Mutating a minibinder against a Herbiconiux tail assembly chaperone

The target is a tail assembly chaperone from Herbiconiux, or possibly one domain of it.

Target sequence: MTSPIDDFDAILDAAESAERAPVELEVALGDQVVTFEFIPMDGLEYSDLVATHPPRPTAQTDAGVGFNSHAAVRDLPVKYIRRVVDGERREITQEQWDRAFSRFLGRDVELAATCLWGVNFYTPNARVQQLKKA

Starting binder sequence: SNILNPDVLGAIFQINPKAFVKILEHAYGVLDPEKKKKEIREILEEMDLEDVEELYDLILDLVEETEDEDKREAFKEVAEILKEVIKKKQ

Computed backbone of the complex, before any changes:
Amino acid sequence: MTSPIDDFDAILDAAESAERAPVELEVALGDQVVTFEFIPMDGLEYSDLVATHPPRPTAQTDAGVGFNSHAAVRDLPVKYIRRVVDGERREITQEQWDRAFSRFLGRDVELAATCLWGVNFYTPNARVQQLKKA
Amino acid sequence: SNILNPDVLGAIFQINPKAFVKILEHAYGVLDPEKKKKEIREILEEMDLEDVEELYDLILDLVEETEDEDKREAFKEVAEILKEVIKKKQ
């Protein structure tokens, strides 16, 4: 792999093979601790998810992040959520996510929503700043 | 109200997403608080001093802004860990 600044095809090739940085969240479901991994979404899919969950007018959290992230994370397509079991990633079904989410406490919903907007908004921005520092 | 400031939360996430999630898990209560604090310390020890110092200031903001007593105490615990890590890195 070359790294000259003007080799755009090499930059694109590296980006296509790079793993996007997910985050992990622990949730208590019954007597088990379950780890969910939130994966950065395709940018247009994220934009559409945000657009279909407008902020609630009286919710300070929604005003701060610009959308109803609590409802958005409930509706998150499961290709962007995995379970982590002993360091291994496991796919889940939409029915499993719906069932798990129906058991979430308020803390779980808030933390999951924070992971959604963080991994799709703040992590990419922090990445740009890190690369500029290097 | 008990709503955490999203601008402060966003700044913390931007510094270190992994630390952010562990800090929030700790603040919202876990079965093994000592294990969670150890996880947080390990992440902080790997961070650059400048980032740890910035995170410390943001955590102090959360301590001052948080009305919920349990969350405030949890953030104070994180602030103490940050202070210890800063001292080790100096």

All structures and outcomes here are computed predictions, plausible but untested by experiment.

What happens when binder Glu25 is mutated to Ile? The variant ranks far lower than the starting design. Glu25, in helix 2, rests against target Leu25 and hydrogen-bonds to the backbone of target Glu26, despite that residue's like charge. With Ile, the binder has no reliable placement. An isoleucine side chain cannot make this hydrogen bond, which may explain the loss.

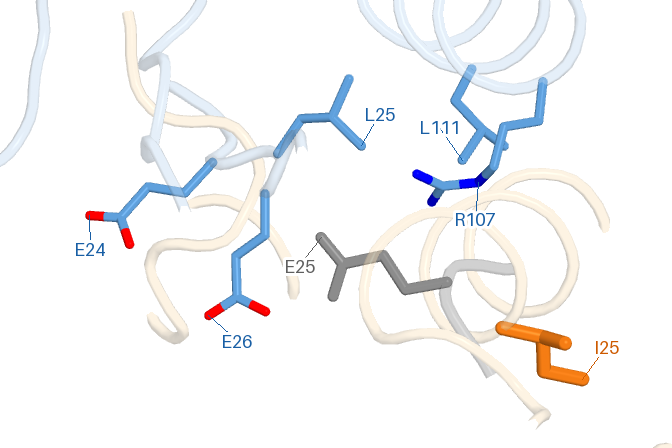
Binder Glu25 to Ile, overlaid on the earlier pose, with the old side chain gray, the new one orange, and target residues including Leu25 and Glu26 blue. Each close-up shows one of several predicted models, with close polar atoms joined by dashes; the discussion ignores those that don't recur across predictions.

How does the binder fare with Gly10 to Leu and Phe20 to Tyr? The pair is computed to be strongly unfavorable. Gly10, in helix 1, grazes target Trp117 and Tyr122, while Phe20, in helix 2, lies against target Thr114. The variant finds no convincing pose. Leucine may crowd the aromatic rings, or the tyrosine hydroxyl may be hard to bury, but their effects cannot be separated.

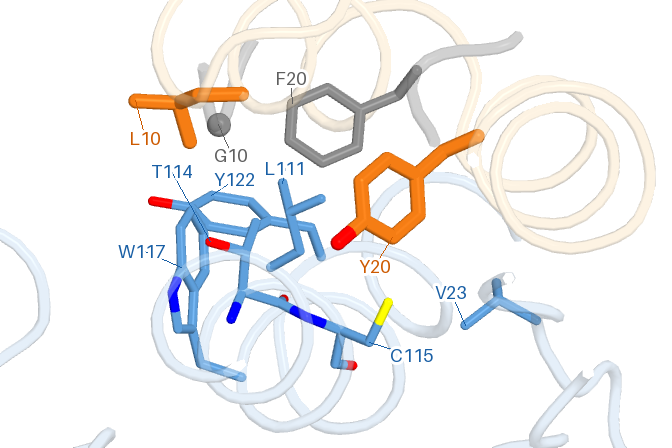
Binder Gly10 to Leu and Phe20 to Tyr, overlaid on the earlier pose, near target Thr114, Trp117 and Tyr122.

What about binder Glu25 to Asn? It is predicted to bind much worse than the starting design, with no dependable docking position. Asparagine can form hydrogen bonds, but it is shorter than glutamate and may not reach the backbone of target Glu26. Taken with the Ile variant, this suggests that the position needs both reach and a polar tip.

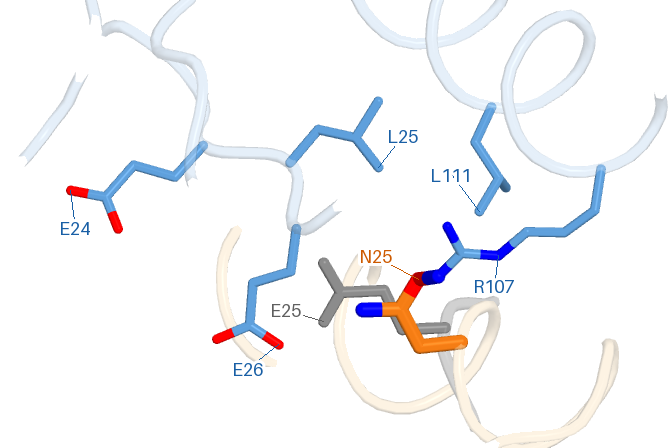
Binder Glu25 to Asn, beside target Glu24, Leu25 and Glu26.

What do Ile3 to Val and Pro6 to Tyr do for the binder? The variant outperforms the starting design in silico and becomes the running best. Val3, in the opening loop, touches target Gln60 more lightly than Ile did. In helix 1, Pro6 met only target Gly64, whereas Tyr6 also reaches Thr61, Val65 and Trp117 and hydrogen-bonds to Glu110. The backbone of binder Gly29 gains a hydrogen bond to target Arg107. The broad tyrosine ring with its polar tip is the likelier source of the gain, though neither mutation is tested alone.

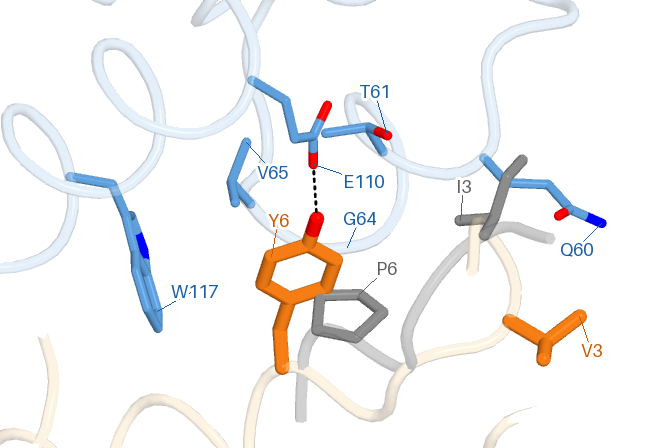
Binder Ile3 to Val and Pro6 to Tyr, with target Gln60, Thr61, Gly64, Val65, Glu110 and Trp117.

What follows from binder Gln14 to Ser with Lys36 to Gly? This combination is expected to hurt greatly. In the running best, Gln14 of helix 1 brushes target Ala126, and Lys36 of helix 3 forms a salt bridge with target Glu26. The variant cannot be placed with confidence. Glycine removes that positive charge and may loosen the helix, although the shorter serine could also contribute.

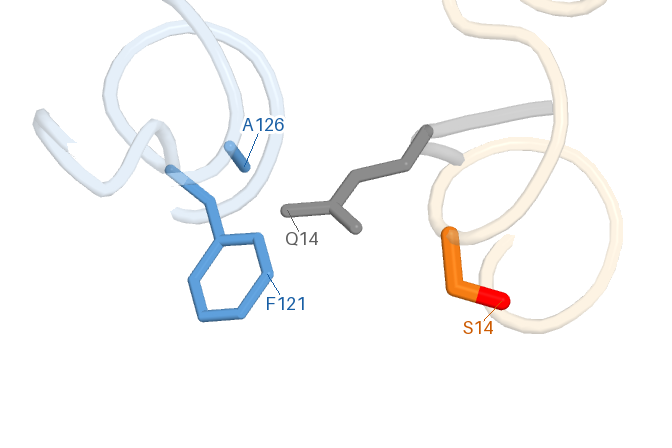
Binder Gln14 to Ser, overlaid on the earlier pose, near target Phe121 and Ala126.

How do binder Asn2 to Leu, Leu9 to Gln and Leu24 to Ile perform together? They rank far below the running best, leaving no clear binding mode. Beforehand, Asn2 in the opening loop skims target Gln60, Leu9 in helix 1 leans on target Trp117, and Leu24 in helix 2 lightly meets target Leu111 and Thr114. A branched isoleucine could fit helix 2 poorly, or a polar amide could be awkward beside tryptophan, but no single cause is isolated.

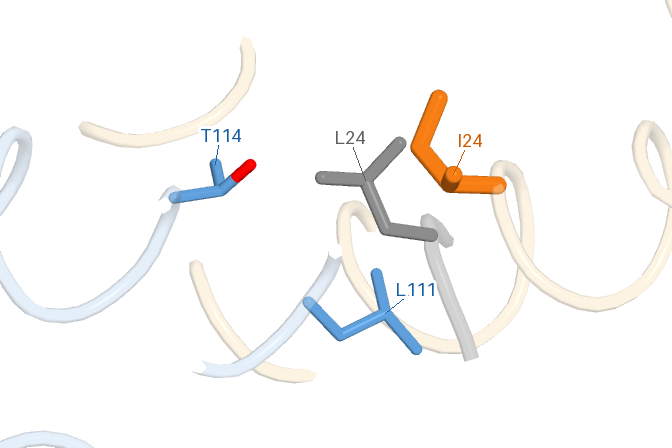
Binder Leu24 to Ile, with target Leu111 and Thr114.

What if binder Phe13 is mutated to His? Binding is predicted to be much worse. Phe13, in helix 1, covers a nonpolar patch of target Val23, Gly118 and Val119, and with histidine no trustworthy complex emerges. The smaller, more polar ring is probably a poor match for that surface.

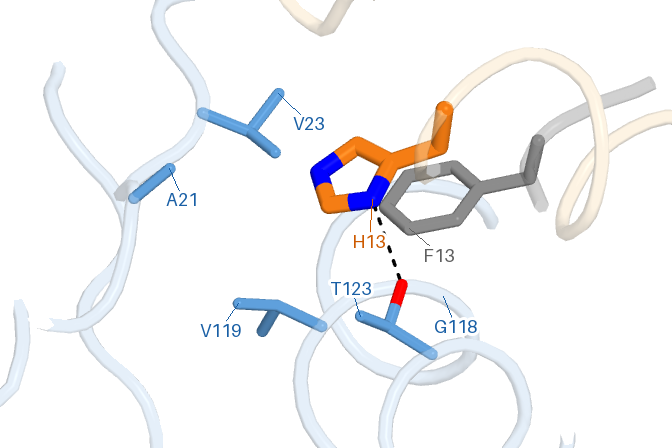
Binder Phe13 to His, facing target Val23, Gly118 and Val119.

Where does a binder with Leu31 to Pro and Leu44 to Ala rank? It ranks lower than the running best. Neither leucine has a lasting contact with the target. Pro31, in the loop after helix 2, now meets target Glu26 and Val33, while Ala44 in helix 3 stays out of contact. The added contacts do not explain the decline.

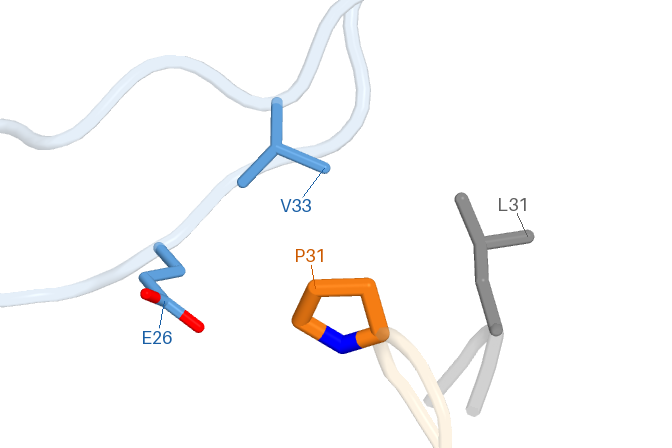
Binder Leu31 to Pro near target Glu26 and Val33, with the old binder overlaid on the new pose.

And binder Leu31 to Pro by itself? It underperforms the running best in silico. Here proline, like the leucine before it, holds no steady contact. Binder Tyr6 loses touch with target Gly64, and the backbone of binder Tyr28 loses its hydrogen bond to target Arg107. Proline may constrain the loop in a way that shifts the binder's seating.

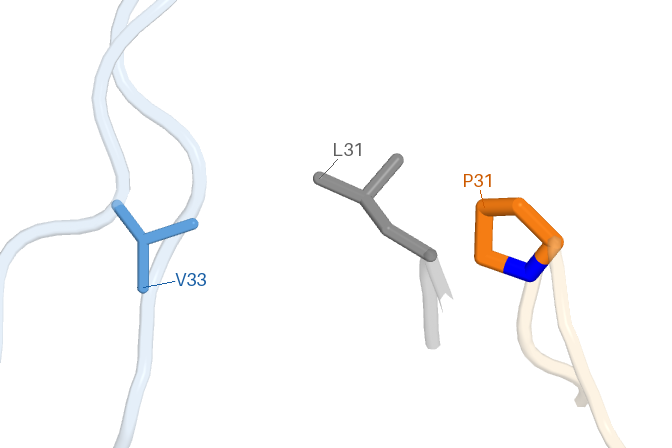
Binder Leu31 to Pro, with target Val33.

What is the effect of binder Leu24 to Gln? It is computed to be highly unfavorable. Leu24 only grazes target Leu111 and Thr114, yet with glutamine the pose becomes uncertain. Such light contact hardly accounts for so large an effect, so leucine may also support the binder's own core, or occupy a space too nonpolar for an amide.

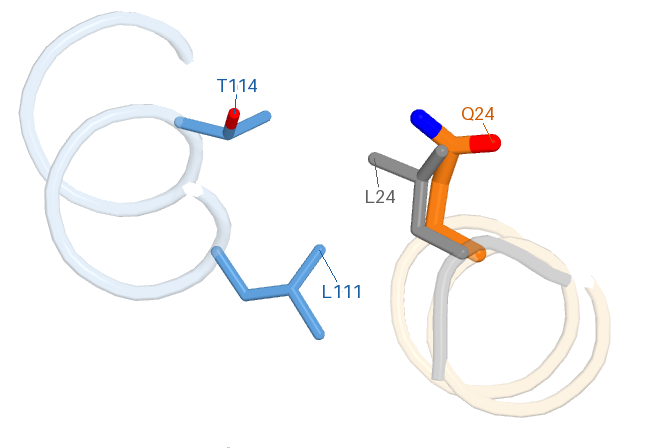
Binder Leu24 to Gln, beside target Leu111 and Thr114.

What does binder Leu44 to Ala do by itself? This variant is predicted to bind much better and becomes the running best. Neither side chain at position 44 keeps contact with the target, so the effect appears indirect. Binder Leu31 now settles against target Glu26 and Val33, although the backbone bond from binder Tyr28 to target Arg107 is lost. A smaller residue in helix 3 may let the binder repack. The earlier paired result therefore seems to reflect proline masking a useful mutation.

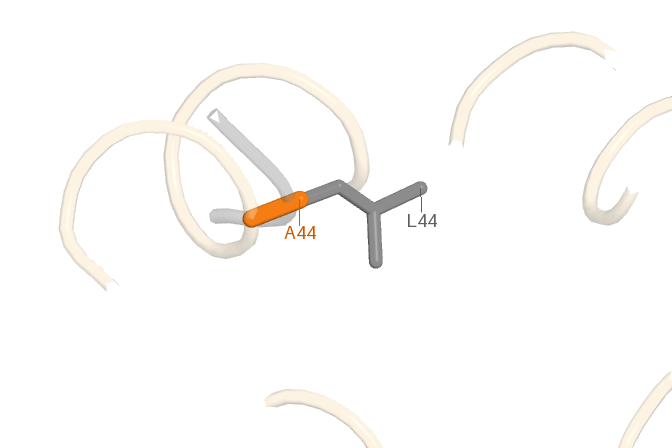
Binder Leu44 to Ala, with no target residue near enough to be drawn.

How does the binder respond to Leu9 to Gly? It ranks about level with the running best and is not carried forward. Leucine's contact with target Trp117 dwindles to a faint touch, while binder Val21 gains contact with target Cys115. These changes may offset each other, and a large side chain seems dispensable at position 9.

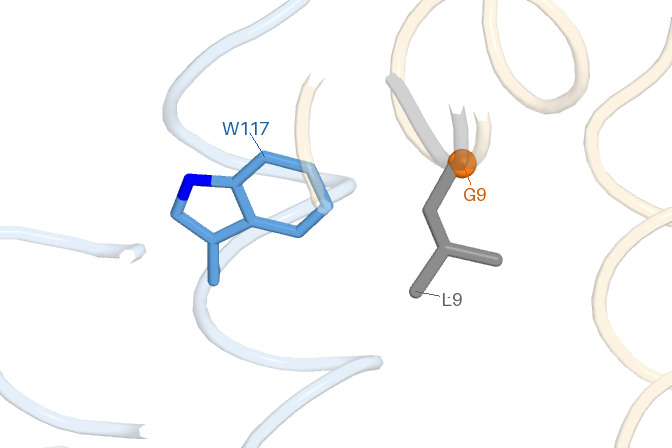
Binder Leu9 to Gly, next to target Trp117.

What comes of binder Leu9 to Ile, Ile12 to Leu and Ile15 to Val? Together, these helix 1 mutations are expected to hurt. Ile9 only skims target Thr114 and Trp117, where leucine sat against the tryptophan. Positions 12 and 15 have no stable target contact before or after. Even conservative swaps may alter how a helix packs within the binder, though each one's share is unknown.

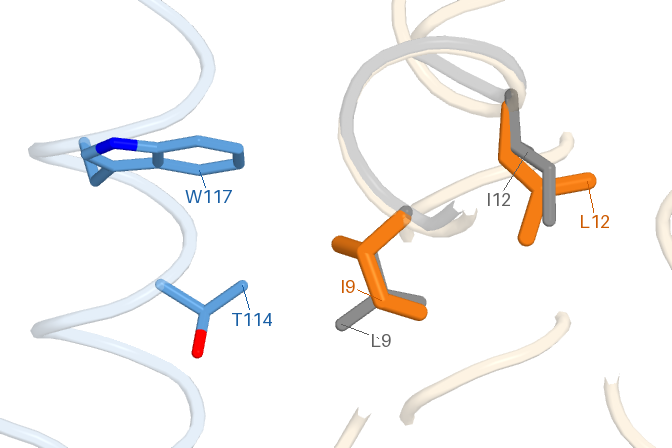
Binder Leu9 to Ile and Ile12 to Leu, with target Thr114 and Trp117.

What about binder Val3 to Ala, Phe13 to Met and Leu31 to Lys? The variant underperforms by a wide margin in silico. Ala3 keeps the contact with target Gln60, which gains a hydrogen bond from the backbone of binder Asn2. Met13 retains target Val23, Gly118 and Val119 but loses Tyr122. Lys31 gives up target Glu26 and Val33, forming no salt bridge despite its charge. Losing the aromatic ring, the loop's nonpolar contact, or both may be responsible.

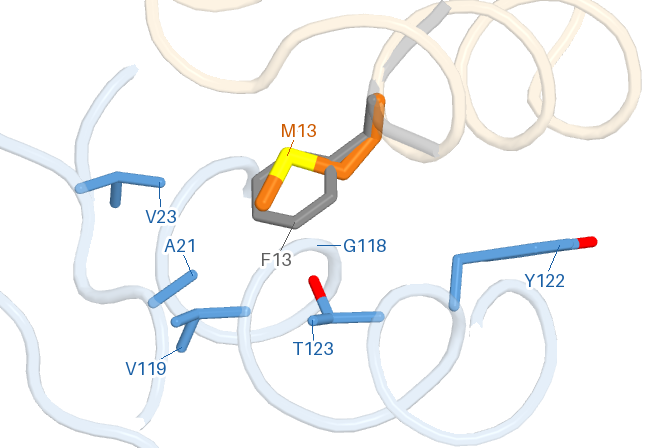
Binder Phe13 to Met, among target Val23, Gly118, Val119 and Tyr122.

How does the binder fare with Leu9 to Ile, Phe20 to Ala and Glu50 to Leu? It ranks higher and becomes the running best. Ile9 maintains contact with target Trp117, Ala20 lets go of target Thr114, and position 50 in helix 4 remains off the interface. Binder Val21 gains target Cys115, and the backbone of binder Tyr28 regains its bond to target Arg107, while binder Phe13 loses target Val23, Val119 and Tyr122. Removing bulk at position 20 may let helix 2 sit closer, but the credit belongs to the set.

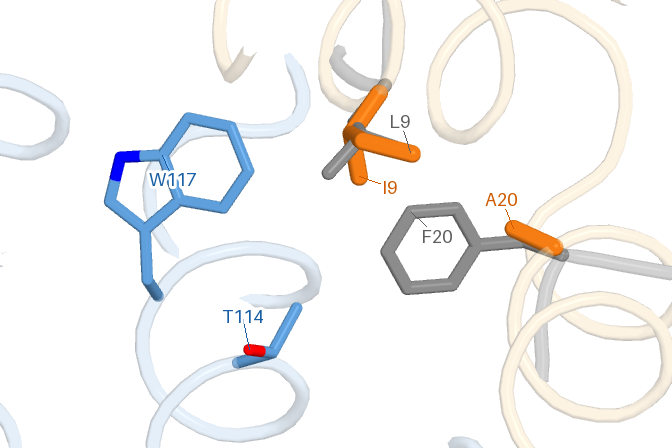
Binder Leu9 to Ile and Phe20 to Ala, near target Thr114 and Trp117.

What happens with binder Phe13 to Thr, Pro17 to Ser and Lys22 to Arg? The set is computed to be very unfavorable, with no well-defined pose. In the running best, Phe13 lies on target Thr114 and Gly118. In helix 2, Pro17 meets target Tyr122 and Lys22 forms a salt bridge with target Glu26. Arginine preserves the charge, so the two small polar replacements are the more natural suspects, though neither is isolated.

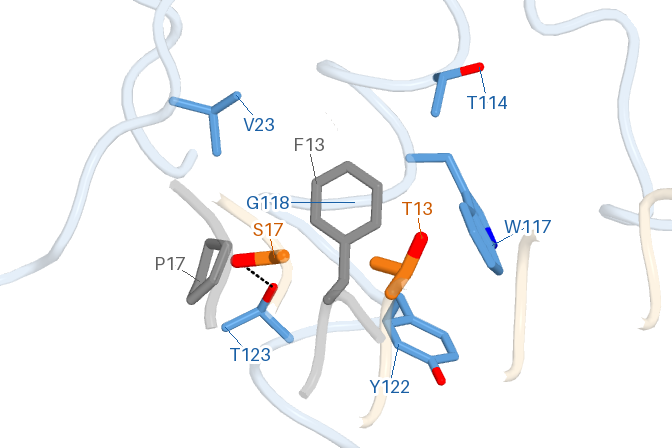
Binder Phe13 to Thr and Pro17 to Ser, with target Thr114, Gly118 and Tyr122.

What do binder Val21 to Glu and Asp51 to Trp bring? The variant is predicted to bind far worse. Val21, in helix 2, nestles among target Val23, Leu25 and Cys115, whereas Glu21 meets Val23 and Glu24. Binder Lys22 and Leu31 lose their hold on target Glu26, and the bond from binder Tyr28 to target Arg107 disappears. In helix 4, Trp51 grazes target Lys133, where aspartate had no steady contact. A negative charge in a nonpolar patch flanked by glutamates is the likelier problem, although tryptophan may contribute.

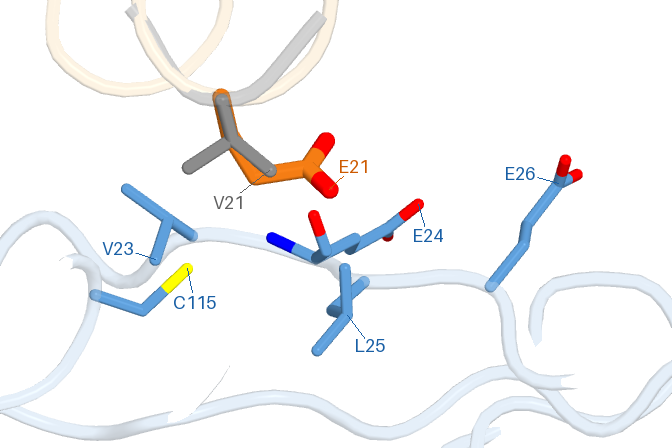
Binder Val21 to Glu, with target Val23, Glu24, Leu25, Glu26 and Cys115.

Which design is best overall? It carries Ile3 to Val, Pro6 to Tyr, Leu9 to Ile, Phe20 to Ala, Leu44 to Ala and Glu50 to Leu. It ranks far above the starting design, and its interface is predicted with confidence.

Final binder sequence: SNVLNYDVIGAIFQINPKAAVKILEHAYGVLDPEKKKKEIREIAEEMDLLDVEELYDLILDLVEETEDEDKREAFKEVAEILKEVIKKKQ

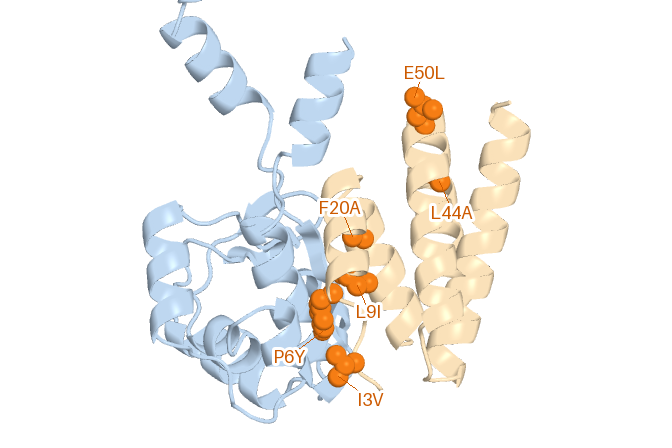
The whole final complex, with the target pale blue, the binder pale orange, and side chains that differ from the start as orange spheres.

What does this target want from a binder? Along binder helix 1, the predictions favor aromatic residues: Tyr6 against target Thr61, Gly64, Val65 and Trp117, and Phe13 over target Thr114 and Gly118. Position 9 is more forgiving. Further along, they favor compact, nonpolar Val21 among target Val23, Leu25 and Cys115, a hydrophobic Leu24, and Leu31 against target Val33. Binder Tyr28, never mutated, lies on target Arg107, Glu110 and Leu111. Around target Glu26, the favored arrangement has binder Glu25 bonding to its backbone and Lys22 and Lys36 pairing with its charge. Less bulk can also help, with alanine favored at binder position 44 and accommodated at 20.

The predictions argue against Ile or Asn at binder position 25, His at 13, Gln at 24 and Pro at 31. Less directly, because the evidence comes from combined mutations, they also discourage placing a charge at 21 or 31, or removing the lysine at 36.